Side-chain changes in a nanobody against a Roseibium topology modulation protein

The target was the topology modulation protein from Roseibium, possibly a single domain of it.

Target sequence: MLAGTPKLKIAVIGSPGSGKTYLAHLLADALCLPLYSLDSLYFDKNWEEPTWQDWSARHDKLLTRPCWIIEGNNLPTLKNRVAASDIVVLFDLPPWLCCLRILRRWIRYRHDPRPGMPEGCTERLDLPFLMRAWKYRTLYLPFCTETCRQHLPDERIVVIRKKSELPHALKTISSLSGVECSASPQFQSGI

Starting nanobody, numbered sequentially along the chain: QVQLQESGGGSVQAGGSLRLSCVASGSTSNIFLMDWYRQAPGKQRELVAGIGDDGSTLYGDFVKGRFTISRDNAKNTVYLQMDSLKPEDTAVYYCAAISSRPGRGDDGYWGHGTQVTVSS

This is the structural model for those sequences.
């Protein structure tokens, strides 16, 4: 089955521990789109504290590529990213569940990190990281939601509130993209 | 650490106006966004308005042009001018700030809230 490479731009946003990285990988495989993590964009070895100008320029240059899936939050760049997106996937999971997933991942990998573990998926347990997950629904999500609504029609905003919605969300995104998947997505149980 | 102090709340009759102020103090150099939220009894906290460090603004749908957010960067102060107030605008109004550094995570802060009461 020949799958086209659509000119499609998908932003995936949500709390730490929400499962957004997992879905982003499923989408990249299913749609044959390049996947970019904002964490990878940020962590050049010479960039402990980049200038706002340099950061914004890197981010905005990425948006000019013909197709992408960009996973990550970074609120100051969100407006430009959403404005460039054809579809936004927004995770709205309970804070306690996101924090639980962070803790379970940390317990699982704190002593014996496996080879091939993505740098962006390294789960270091610290209080600021947990506080961001805890505060996400109340402080960050309303801004994300309003930003999305100002730039995209509601049918282009895919909100995920339960992990059981992931298979349906993938089908919805594929339908919106006009891409017929050549292979069924492989879903893995989370948490 | 950022501390937020709201002022300007009070009681007003329907159709009246109020101006809320929020002063940010502490580590204010990285504040990207200052917002107003509101929470009525028994309801979820909802975004009223936000203003970025570039002057861009965002309003909740229920505002419908009745409220105006503005910012004085020299004073690290954000204002919410509320006109044509209705009884359903009665709520505690909270200032919020999000600080961000390029290439780092965002941190969010809440004020203590100021009561707005609109009588019919």
């Amino acid at each position: 089955m020949l799958a086209g490479t659509p000119k499609l731009k998908i932003a995936v946003i949500g709390s730490p521990g929400s499962g957004k990285t997992y879905l982003a990988h499923l989408l990249a495989d299913a749609l044959c789109l390049p996947l970019y993590s904002l964490d990878s964009l940020y962590f050049d070895k010479n960039w402990e504290e980049p200038t706002w100008q340099d950061w914004s320029a890197r981010h905005d240059k990425l948006l000019t590529r013909p197709c992408w899936i960009i996973e990550g939050n970074n609120l100051p760049t969100l407006k430009n990213r959403v404005a460039a997106s054809d579809i936004v996937v927004l995770f709205d999971l309970p804070p306690w569940l996101c924090c639980l997933r962070i803790l379970r991942r940390w317990i699982r990998y704190r002593h014996d990190p496996r080879p091939g573990m993505p740098e962006g998926c390294t789960e270091r347990l610290d209080l600021p990281f947990l506080m961001r997950a805890w505060k996400y629904r109340t402080l960050y999500l309303p801004f994300c939601t309003e930003t999305c609504r100002q730039h995209l029609p509601d049918e282009r905003i895919v909100v995920i509130r339960k992990k059981s919605e992931l298979p349906h969300a993938l089908k919805t995104i594929s339908s919106l993209s006009g891409v017929e998947c050549s292979a069924s997505p492989q879903f893995q149980s989370g948490i | 650490q950022v501390q937020l102090q709201e002022s300007g709340g009070g009681s007003v009759q329907a159709g009246g106006s109020l101006r809320l102020s929020c002063v940010a103090s502490g580590s204010t150099s990285n504040i990207f966004l200052m917002d107003w939220y509101r929470q009525a009894p028994g309801k979820q906290r909802e975004l009223v308005a936000g203003i970025g460090d570039d002057g861009s603004t965002l309003y909740g749908d229920f505002v419908k042009g009745r409220f105006t957010i503005s910012r004085d960067n020299a004073k690290n102060t954000v204002y919410l001018q509320m006109d044509s107030l209705k009884p359903e605008d009665t709520a505690v109004y909270y200032c919020a700030a999000i600080s961000s550094r390029p290439g780092r995570g965002d941190d969010g802060y809440w004020g203590h809230g100021t009561q707005v009461t609109v009588s019919s």

All structures and shifts in binding were computational predictions, and none was checked by experiment.

The first candidate, L33M+P102I, came out far behind the starting design in the prediction. In the parent, L33 of CDR1 had rested against target F143, and P102 of CDR3 against target P50, T51, W52 and W55. The candidate could not be placed reliably, so its contacts were unknown. Losing the proline ring, which stiffens a loop and fits well against tryptophan, was one possible cause.

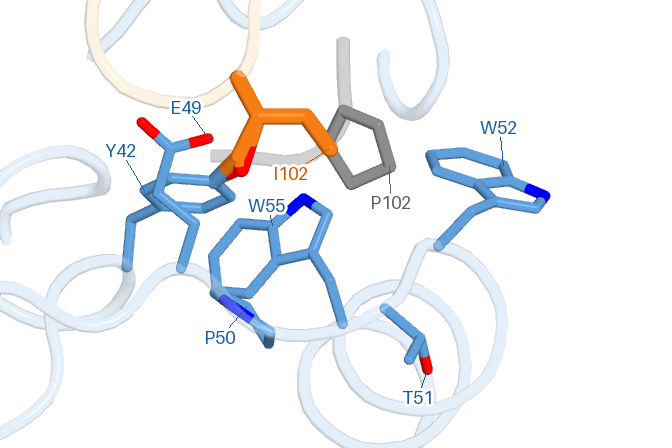
P102I near target P50, T51, W52 and W55, with the old side chain gray, the new one orange and target residues blue. Each close-up shows one of several predicted models, with close polar atoms joined by dashes; the description keeps to bonds found in a majority of the models.

Y59T+R101K was computed to be unfavorable. Both tyrosine and threonine at CDR2 position 59 only grazed target E146 and Q150. In CDR3, R101 had no stable partner, and lysine merely brushed target W52. Binder D54 even gained a salt bridge to target K79, so the contacts did not explain the decline.

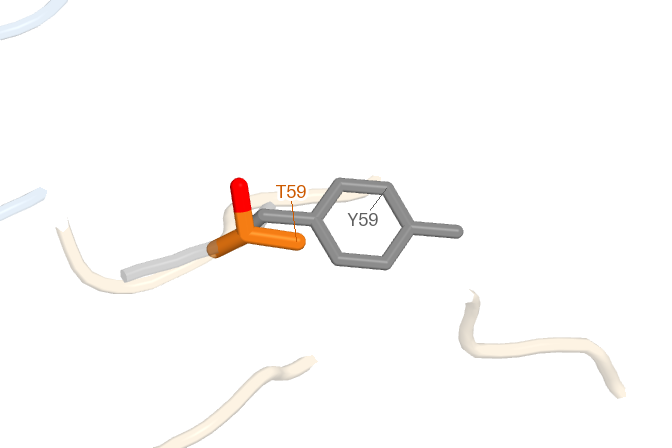
Y59T, with no target residue near enough to be drawn.

A96W+P102V was strongly disfavored by the calculation. A96, at the base of CDR3, had lain at the edge of target L139, and no dependable model of the new complex emerged. Tryptophan may have been too large for that space, while valine removed the proline beside target W52 and W55; either could have been responsible.

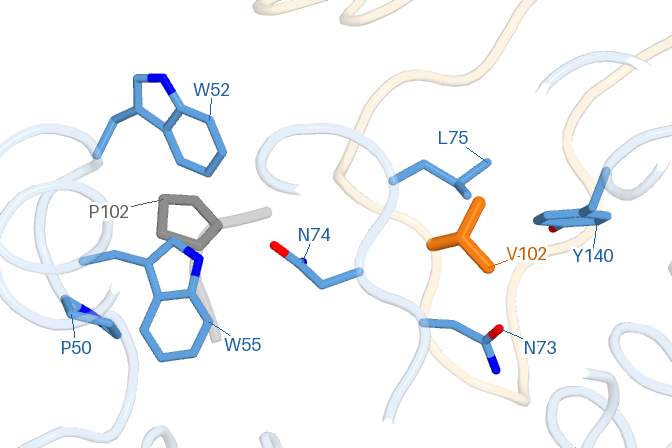
P102V overlaid on the parent's pose, with target P50, W52 and W55.

S56D+D106E was predicted to be advantageous and became the parent. In CDR2, a marginal contact between S56 and target K79 became a salt bridge, as suits a carboxylate facing a lysine. In CDR3, E106 retained the aspartate's contact and hydrogen bond with target L75 and lay against Y140, while its backbone hydrogen bond moved from Y140 to R132. The backbone of binder R104 also bonded to R132. The new charge pair plausibly contributed, although the two changes were not separated.

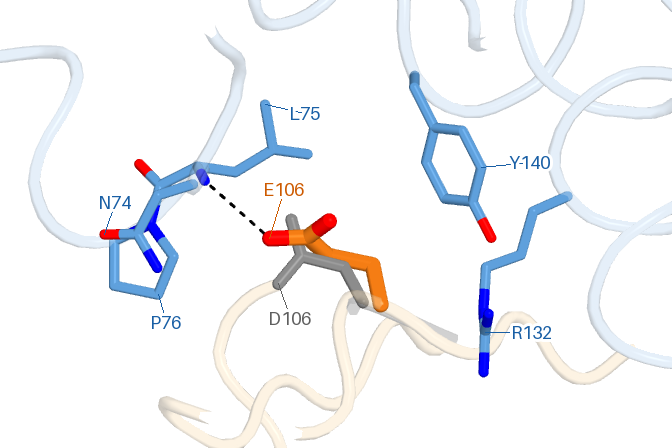
D106E among target L75, P76, R132 and Y140.

T57N+P102Y was predicted to be very damaging. T57 of CDR2 had made only a glancing contact with target Q150, whereas P102 had nestled against target E49, P50 and W52. The model failed to settle on a trustworthy arrangement. An aromatic ring might have been expected to suit a tryptophan neighbor, but tyrosine lacks proline's compactness and backbone restraint.

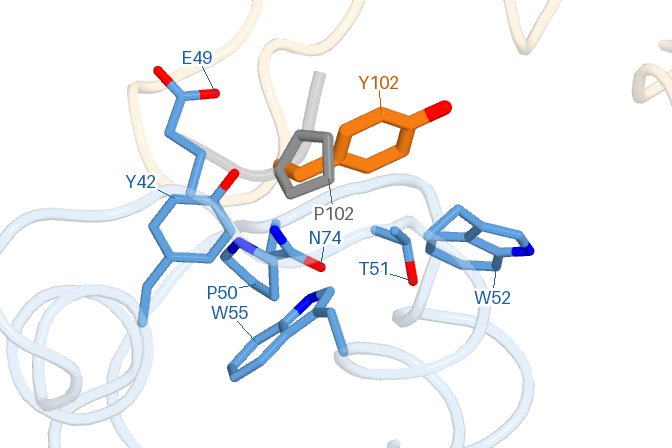
P102Y beside target E49, P50, W52 and W55.

The calculation strongly disfavored L58K+E106Y. L58 of CDR2 had covered target F143 and E146; lysine kept only E146 and formed no salt bridge with it. Y106 spread over target N73 to P76 and hydrogen-bonded to N74, but gave up the bonds to L75 and R132 and the contact with Y140. Binder P102 also lost target P50. The new contacts apparently did not make up for those displaced.

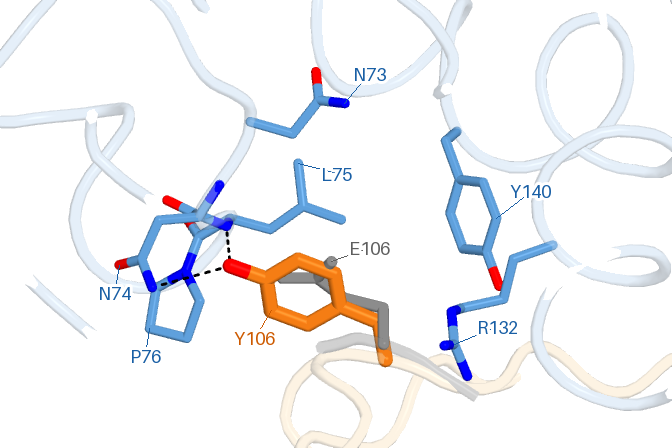
E106Y with target N73, N74, L75, P76 and Y140.

D56G+L58I came out behind in the prediction. Isoleucine reached the same target residues as leucine, F143 and E146, but glycine left target K79 without its partner at position 56. The missing salt bridge was the more visible loss, though an effect of isoleucine's different branching could not be excluded.

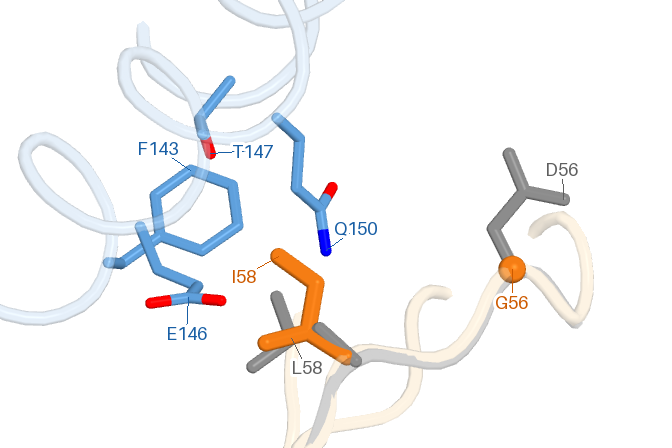
L58I and D56G, with the parent overlaid on the candidate's pose and target F143, E146, T147 and Q150 drawn.

L58M was computed to be favorable and was carried forward. Methionine contacted target F143 and E146, as leucine had, and binder R104 gained a salt bridge to target E49 elsewhere. As the only change, L58M could be credited with the predicted gain. Its flexible, unbranched side chain may have fitted the helix surface around F143 more closely.

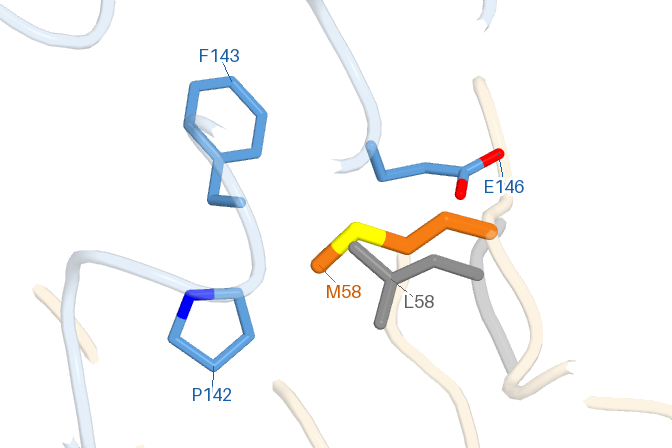
L58M next to target P142, F143 and E146.

S29G+E106D was predicted to be harmless, with no clear gain, and the parent was retained. Neither residue at CDR1 position 29 engaged the target. D106 preserved the glutamate's interactions with target L75 and Y140 and added a backbone hydrogen bond to R132, suggesting that either acid could fill this site.

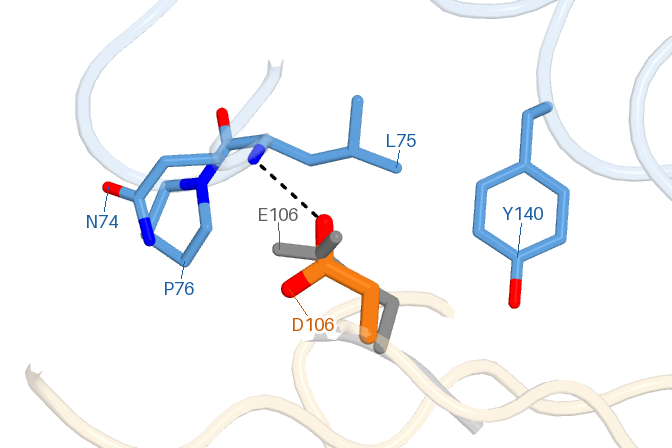
E106D with target N74, L75, P76 and Y140.

N30F+G105P was predicted to be harmful. CDR1 position 30 had no lasting target contact before or after. In CDR3, G105 had skimmed target R132, whereas proline pressed against R132 and F43, and the backbones of binder R101 and R104 bonded to target Y42. In exchange, binder P102 lost W55, R104 lost its salt bridge to E49, and E106 lost its side-chain contact with Y140. Replacing flexible glycine with proline had probably reshaped the loop.

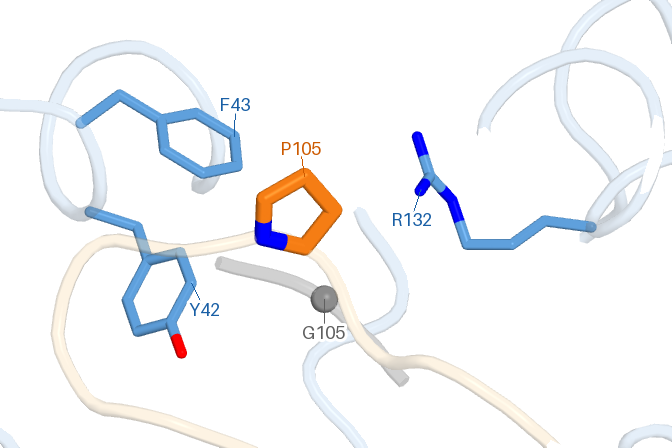
G105P near target Y42, F43 and R132.

N30F+E106D fell far behind the parent in the prediction. F30 again found no partner. D106 stayed against target L75 and Y140 but lacked the hydrogen bond to the L75 backbone, and binder P102 picked up target Y42. Since E106D had been tolerated alongside S29G, suspicion fell on the phenylalanine, although the contacts hardly accounted for so large a decline.

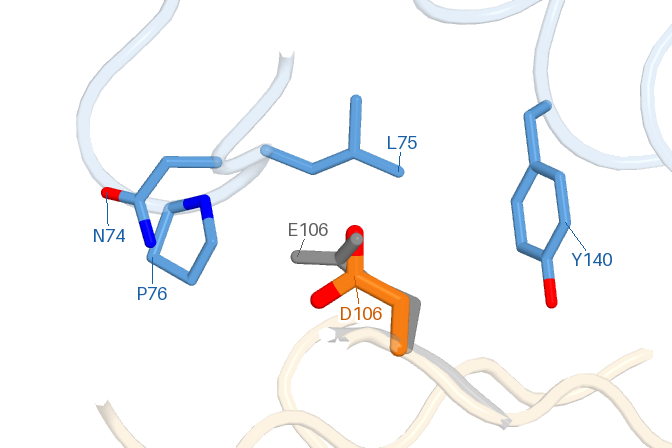
E106D beside target L75, P76 and Y140.

N30F+R104G was computed to be highly unfavorable. F30 only brushed target W52. Glycine at CDR3 position 104 removed the arginine's contact and salt bridge with target E49, leaving a faint contact with N74, and framework W110 of the binder lost target T138. The lost charge pair may have mattered, but N30F confounded that reading.

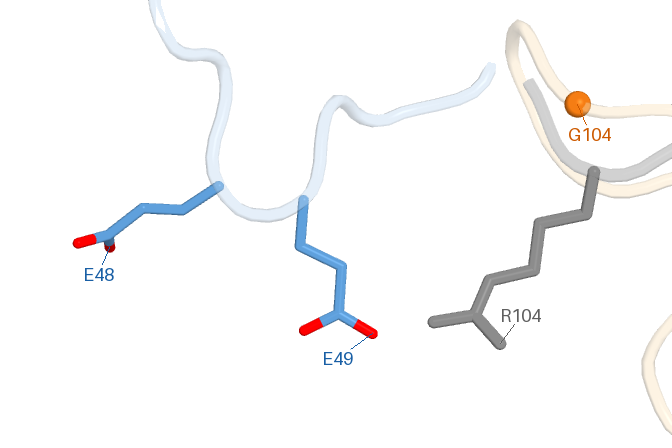
R104G near target E48 and E49.

M58F+P102M was predicted to be severely damaging. Phenylalanine retained methionine's contacts with target F143 and E146. M102 kept target W52 and gained Y42, including a backbone hydrogen bond, but abandoned P50, T51 and W55. This suggested that a long, flexible side chain could not reproduce proline's fit, although F58 may have shared the blame.

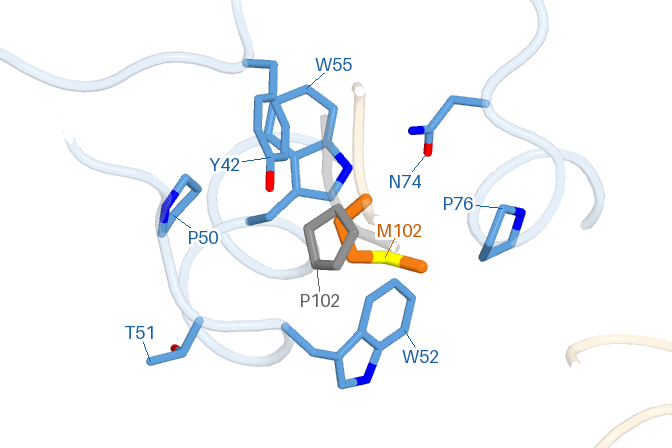
P102M among target Y42, P50, T51, W52 and W55.

L33E+D54E was heavily disfavored by the calculation. In the parent, L33 had touched target F143, and D54 of CDR2 had formed a salt bridge with target K79. No credible binding mode was obtained for the candidate. D54E conserved the charge, whereas L33E put a carboxylate where leucine had met an aromatic ring, making it the likelier cause on chemical grounds.

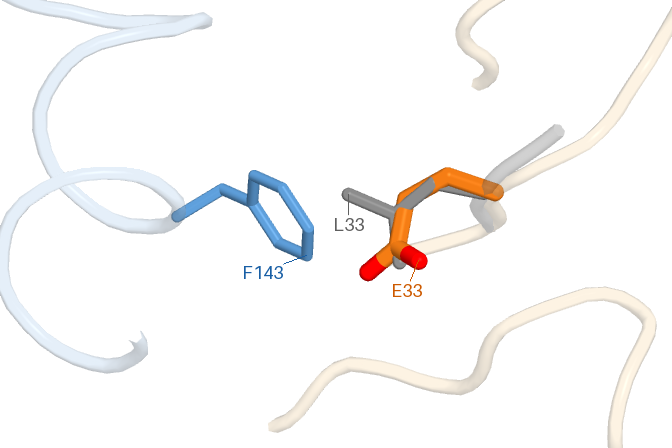
L33E overlaid on the parent's pose, with target F143.

G52T+E106D came out ahead in the prediction and replaced the parent. G52 of CDR2 had made no consistent contact, but threonine, with its small branched side chain, reached target F143. D106 maintained the interactions with target L75 and Y140, and binder R104 lost its salt bridge to E49, which thus appeared dispensable. Added coverage of F143 was a reasonable explanation, though G52T was never tested alone.

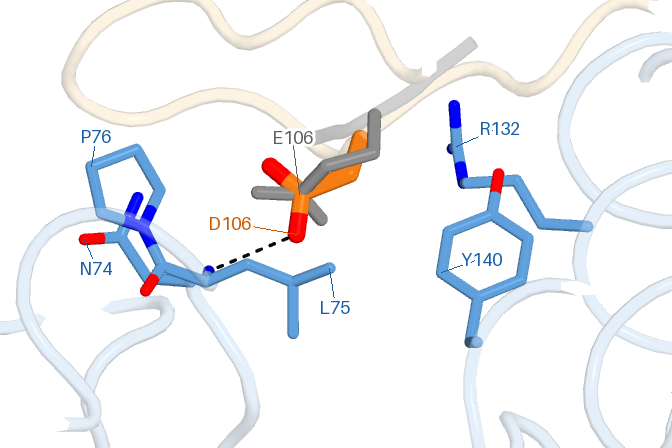
E106D with target L75, P76, R132 and Y140.

D56E+M58A was predicted to be very harmful. E56 kept the salt bridge to target K79 and also lay along that lysine, but alanine at position 58 lost target F143 and touched only E146. The salt bridge to target E49 passed from binder R101 to R104. Uncovering F143 seemed the most probable cause.

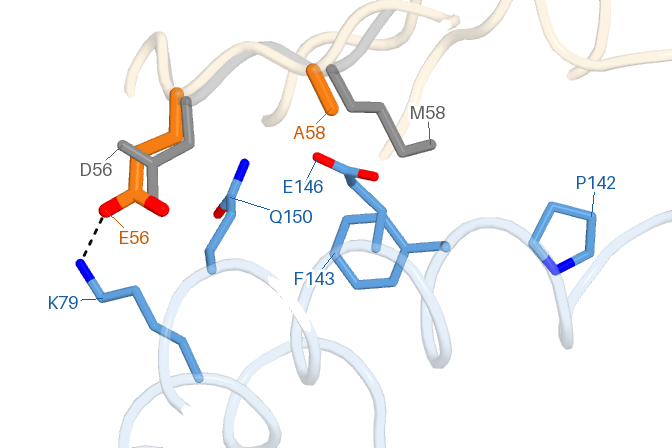
M58A and D56E with target K79, P142, F143 and E146.

The best design overall was the G52T+E106D candidate. With position 106 restored to aspartate, it differed from the start by G52T+S56D+L58M, all in CDR2. Its interface was modelled with confidence, and it came out far ahead of the starting design in the prediction.

Final sequence: QVQLQESGGGSVQAGGSLRLSCVASGSTSNIFLMDWYRQAPGKQRELVAGITDDGDTMYGDFVKGRFTISRDNAKNTVYLQMDSLKPEDTAVYYCAAISSRPGRGDDGYWGHGTQVTVSS

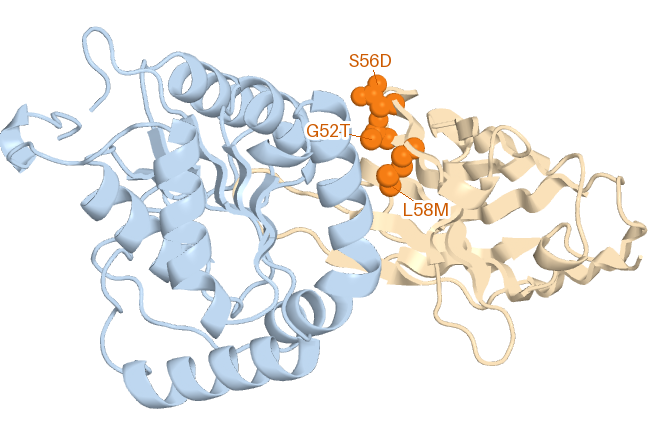
The final complex, with the target pale blue, the binder pale orange and the side chains that differ from the start as orange spheres.

The predictions favored a binder that surrounded target F143 with mostly nonpolar side chains: F32, L33, T52 and M58, with methionine preferred over leucine at 58. They also favored an acid at 56 facing target K79. In CDR3, the preferred designs held proline at 102 against target P50, W52 and W55, and aspartate or glutamate at 106 against L75 and Y140. The final model drew further support from binder Y37, I98 and W110 around target L139, from the G108 backbone bonded to target K135 and Y140, and from salt bridges joining binder R101 to target E49 and D107 to target R132.

The predictions argued against replacing P102, placing a charge at 33, using lysine or alanine at 58, removing the acid at 56, and introducing phenylalanine at 30, proline at 105 or tyrosine at 106. Each of these was tested only alongside another change, so the evidence was firmest for P102 and N30, whose replacement was disfavored in every pairing tried.